Biochemist: The target is a DUF4352 domain-containing protein from Mycobacterium: MRRNTALAWILVALAASGCLGARHASAPSINDEVRVGELAFTVTSINLGVPATGHRTVQGVFHVVNLMVQNKGDRPRSVFCQDQTLRDPAGKRYTNVANIESPGDLVRIDPGAKVLVKCAFDVPSGTLPAAIELRDSPYSRGVTVRLLGGG

The starting binder is an antibody Fv, numbered sequentially along each chain: VH: QVQLVQSGAEVKKPGASVKVSCKASGYISVSTSFHWVRQAPGQGLEWMGRILPILGTTKYAPRLQDRVTMTRDTSTSTVYMELSSLRSEDTAVYYCARSESKSRRRYSTFAYWGQGTTVTVSS VL: DVVMTQSPLSLPVTLGQPASISCKSSQSLDDDNGNTELNWFQQRPGQSPRRLIYKVSNRDSGVPDRFSGSGSGTDFTLKISRVEAEDVGVYYCMQDTVLPITFGQGTRLEIK

Where does it sit?

Structural biologist: Across several strands and loops. VH V30 and L55 rest against the target's F62, VH R50 holds the loop at target P103, and VH R104 forms a salt bridge with target D83, in a helix. VL adds polar contacts around target S78. All structures and outcomes here are computed, not measured, so real binding may differ.

Biochemist: Do VH V30N, I54E and K102L together improve, impair or maintain binding?

Structural biologist: They are predicted to impair it. VH V30 lies against target F62, N96, V97 and A98, VH I54 meets target T57, and VH K102 grazes target Q82. Making the first two polar may cost hydrophobic contact, but the variant has no reliable pose to confirm that.

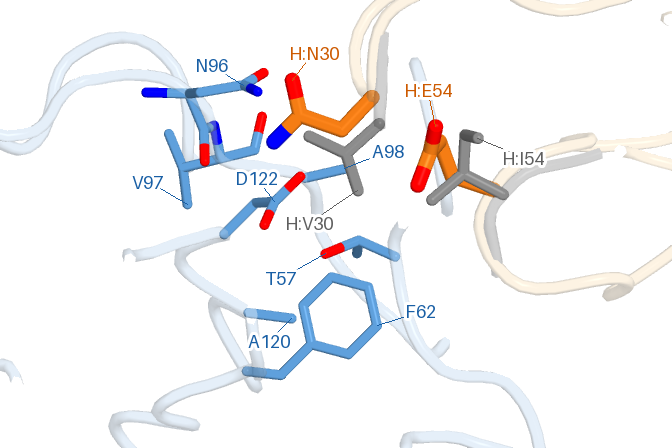
VH V30N and I54E are overlaid on the earlier pose near target T57, F62 and V97, with old side chains gray, new ones orange and target residues blue. Only one of the repeated predictions is pictured each time, with dashes for its possible hydrogen bonds; the text follows the consensus of the predictions, so the two can differ.

Biochemist: Do VH V30M, K102V and R104I push affinity up or down?

Structural biologist: Down, by prediction, and the placement is uncertain. Isoleucine cannot keep VH R104's salt bridge to target D83, and methionine may be too long for the patch at target F62. No single mutation can be blamed.

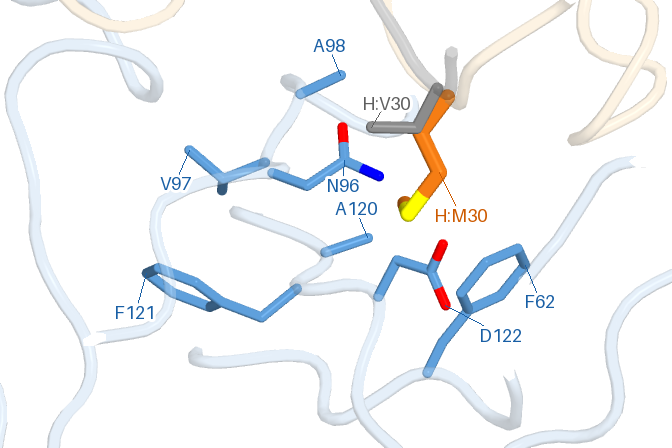
VH V30M is shown beside target F62, N96, V97 and A98.

Biochemist: Does VH S31F make a better or a worse binder?

Structural biologist: A worse one, as modelled. This CDR-H1 serine just brushes target Q82, V97 and A98. A phenyl ring may not fit there, though no dependable pose shows a clash.

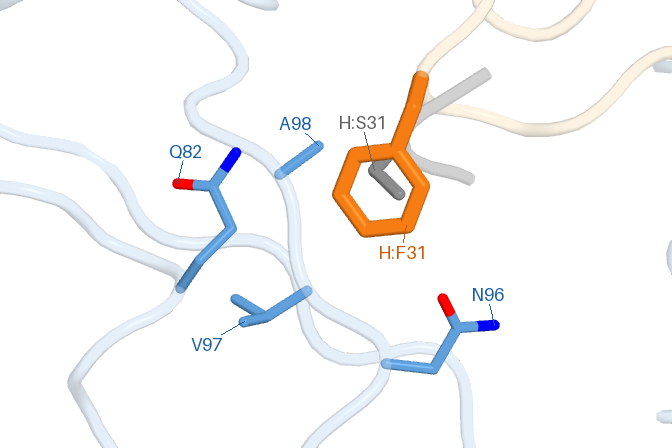
VH S31F is shown with target Q82, V97 and A98.

Biochemist: Can VL D31E out-bind the best design so far?

Structural biologist: No, it is expected to fall short. The CDR-L1 aspartate hydrogen-bonds to target S78. Glutamate keeps the charge but adds a carbon, so reach may matter, although its position is unresolved.

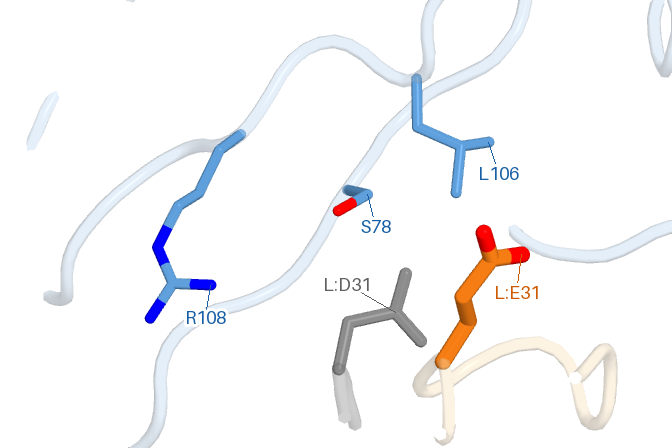
VL D31E is shown near target S78, L106 and R108.

Biochemist: Does binding rise after VH L55Y?

Structural biologist: No, predicted binding falls. This CDR-H2 leucine nestles among target F62, I100 and A120. The variant cannot be placed confidently, but a larger ring with a polar tip plausibly suits that hydrophobic patch less.

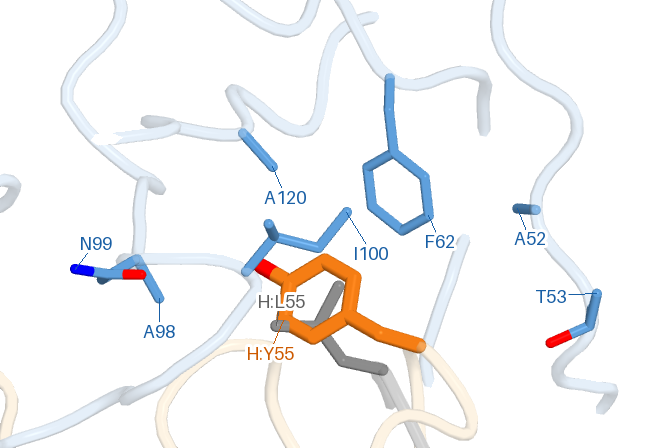
VH L55Y is shown among target F62, I100 and A120.

Biochemist: Is the design with VH S33R, VH I54L and VL T97V better, worse or the same?

Structural biologist: Better, by prediction, so all three carry forward. VH S33 has no stable contact, whereas arginine hydrogen-bonds to the backbone of target N99 and P103, lies along P103 and G104, and pairs with D105. Its length and charge appear to suit that loop. VL V97 sits more closely against target R108, while VH L54 only skims the surface. VH K59 also gains a salt bridge to target E101. The mutations' separate shares are unknown.

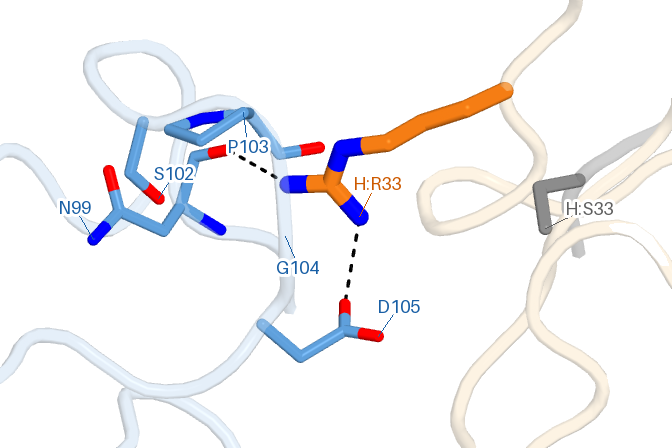
VH S33R is shown with target N99, P103, G104 and D105.

Biochemist: On that background, does VH S31Y improve, impair or maintain binding?

Structural biologist: It is expected to impair it severely, and no trustworthy pose emerges. The serine still lightly touches target Q82, V97 and A98. Both aromatic replacements lose, which suggests limited room.

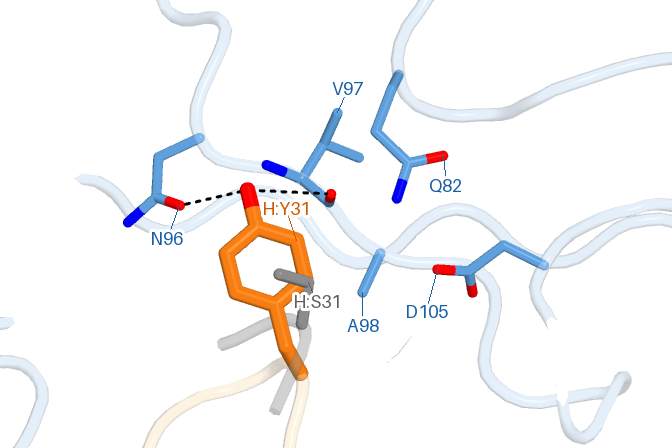
VH S31Y is shown beside target Q82, V97 and A98.

Biochemist: Which way do VH V30T, VH R105E and VL V97Q push affinity?

Structural biologist: Neither way appreciably, as computed, so they are not kept. VH T30 trades much of valine's packing for a hydrogen bond to target D122. VH E105 still bonds to target Y139, and VL Q97 still leans on target R108.

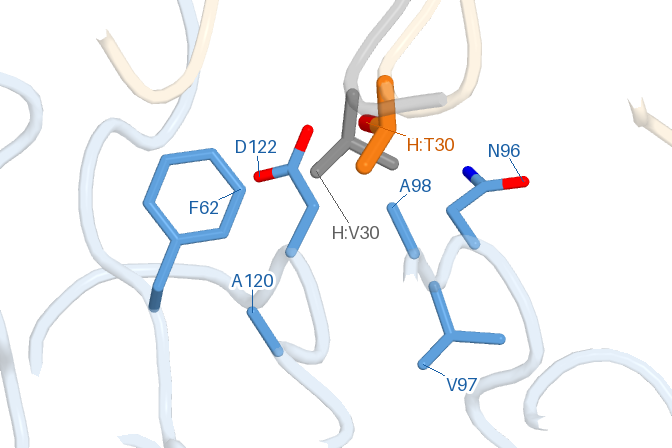
VH V30T is shown with target F62, V97 and D122.

Biochemist: Do VH R33L, VL D30Y and VL N33G make a better or a worse binder?

Structural biologist: A worse one, in the prediction. Leucine still touches target P103 but loses arginine's backbone bonds and its salt bridge to target D105. The binder shifts, and VH K59 leaves target E101. Both VL positions make little contact before or after, so I suspect the lost arginine.

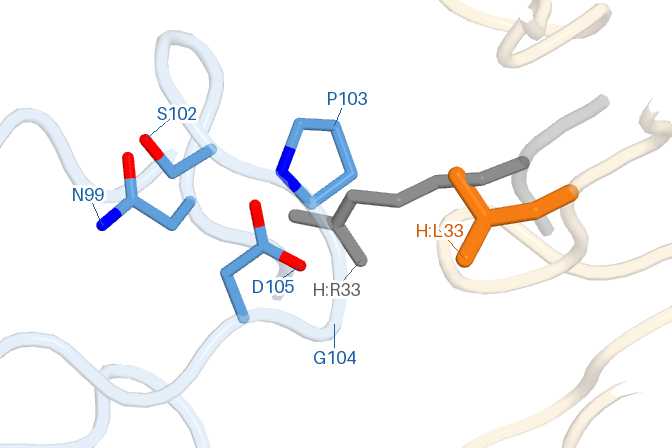
VH R33L is shown against target N99, P103 and D105.

Biochemist: Can VH G26K, T57Q and S101K together beat the best design so far?

Structural biologist: No, they are predicted to fall far short. VH G26 and T57 make little or no contact, but VH S101 fits against target F80 and hydrogen-bonds to target Q82 and D105. Lysine may overcrowd that spot, a tentative reading without a credible pose.

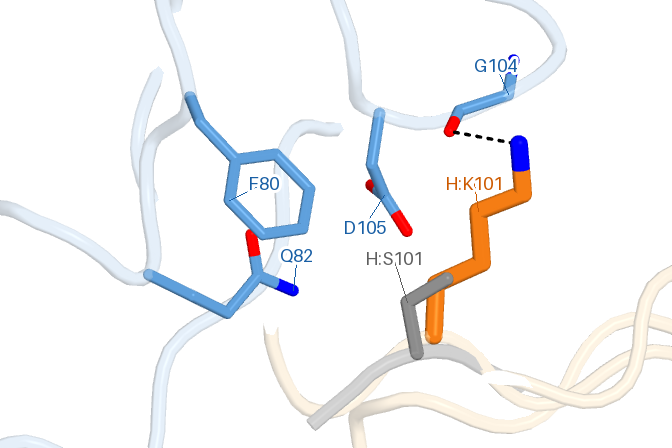
VH S101K is shown among target F80, Q82 and D105.

Biochemist: Does binding rise with VH S31D, R33V and Y107W?

Structural biologist: No, modelled binding falls. VH D31 gains packing on target A98, and VH W107 on target F80, Q82 and G104. But VH V33 retains only target P103, and the pose moves. The added packing apparently cannot replace the lost polar bonds.

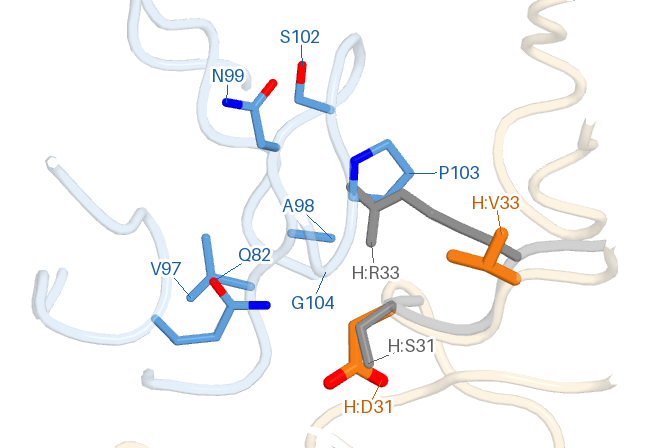
VH R33V and S31D are shown near target Q82, A98 and P103.

Biochemist: Is VH R33L with VL D96L and V98L better, worse or the same?

Structural biologist: Worse, as computed. The VL positions at most graze target P103, before or after. VH L33 preserves packing on target P103 and G104, again suggesting that arginine's charge and hydrogen bonds are what is missed.

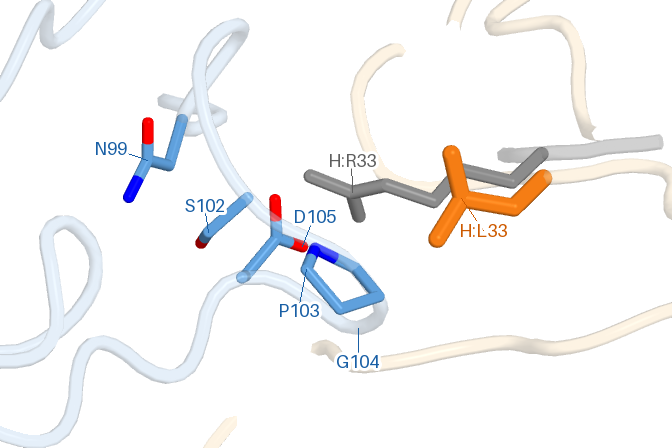
VH R33L is shown beside target P103, G104 and D105.

Biochemist: Does VH R105E alone improve, impair or maintain binding?

Structural biologist: It is predicted to improve it, and is kept. Either side chain hydrogen-bonds to target Y139. VH T57 gains contact with target I100 while VL D32 loses target R77, so the contacts offer no clear explanation. The earlier tie suggests that VH V30T, VL V97Q or both offset this benefit.

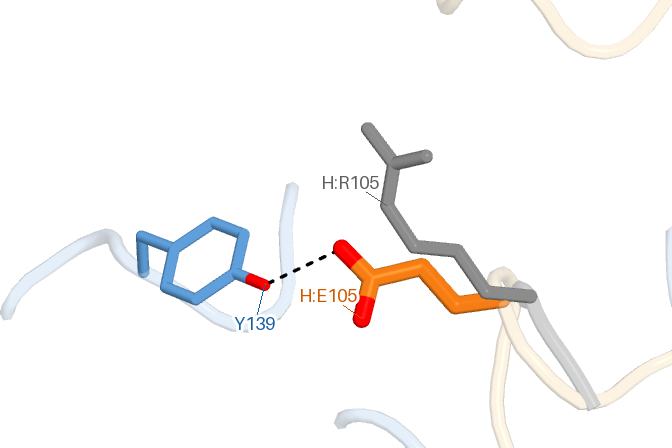
VH R105E is shown with target Y139.

Biochemist: Do VH R50T, L52Q and R104E push affinity up or down?

Structural biologist: Sharply down, by prediction. VH T50 loses the bonds to the backbone of target S102 and P103, and VH Q52 gives up hydrophobic contact with target I100. VH E104 loses target F80, P138 and D83, perhaps repelled by that aspartate. The pose also shifts, and these losses cannot be weighed separately.

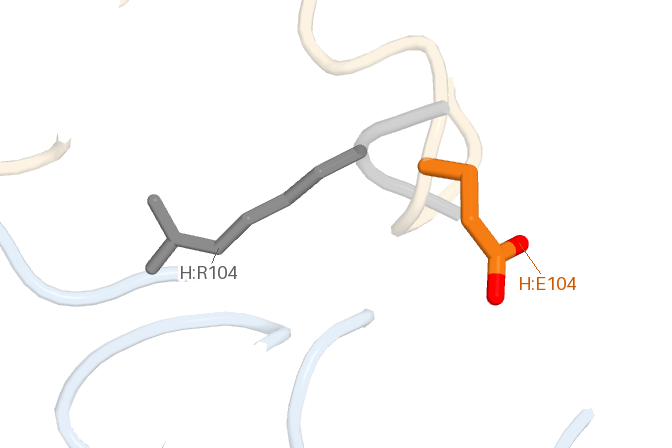
VH R104E is shown with the old binder laid onto the new pose and no target residue close enough to draw.

Biochemist: Do VH I28F, VH V30A and VL L99W make a better or a worse binder?

Structural biologist: A better one, as modelled, and all three stay. VH A30 still packs against target F62, N96 and V97 and adds a bond from its backbone to N96, perhaps because alanine allows a closer approach. VH F28 brushes target R56, where isoleucine has no steady contact, and the VH G26 backbone now bonds to that arginine. VL W99 rests on target P103, as leucine does. The credit belongs to the set.

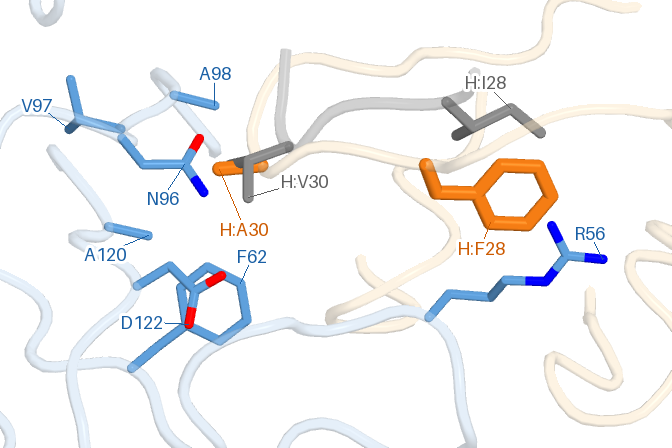
VH V30A and I28F are shown near target R56, F62 and N96.

Biochemist: Which design is best overall?

Structural biologist: The one carrying VH I28F, V30A, S33R, I54L and R105E with VL T97V and L99W. It is predicted to bind far better than the start, with moderate confidence in its interface: VH: QVQLVQSGAEVKKPGASVKVSCKASGYFSASTRFHWVRQAPGQGLEWMGRILPLLGTTKYAPRLQDRVTMTRDTSTSTVYMELSSLRSEDTAVYYCARSESKSRERYSTFAYWGQGTTVTVSS VL: DVVMTQSPLSLPVTLGQPASISCKSSQSLDDDNGNTELNWFQQRPGQSPRRLIYKVSNRDSGVPDRFSGSGSGTDFTLKISRVEAEDVGVYYCMQDVVWPITFGQGTRLEIK

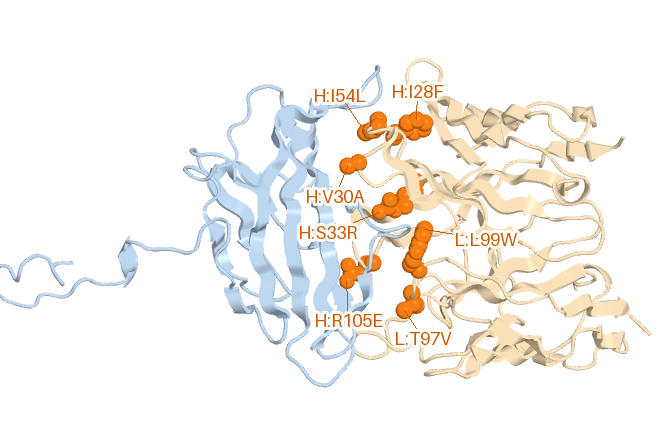
The whole final complex is shown with the target pale blue, the binder pale orange and side chains that differ from the start as orange spheres.

Biochemist: What does this target want from a binder?

Structural biologist: The predictions favor positive hydrogen-bond donors along the target's N99 to D105 stretch, which offers exposed backbone and two acids: VH R33, R50 and K59. They also favor VH R104 opposite target D83, yet glutamate at neighbouring VH 105. Leucines at VH 52, 54 and 55 cover the hydrophobic surface around target F62 and I100, while VL V97 and W99 meet target R108 and P103. Small side chains seem preferred at VH 30, 31 and 101.

They disfavor aromatics at VH 31, tyrosine at VH 55 and glutamate at VL 31. Judging only from combined mutations, they also argue against lysine at VH 101 and against giving up the arginines at VH 33, 50 and 104.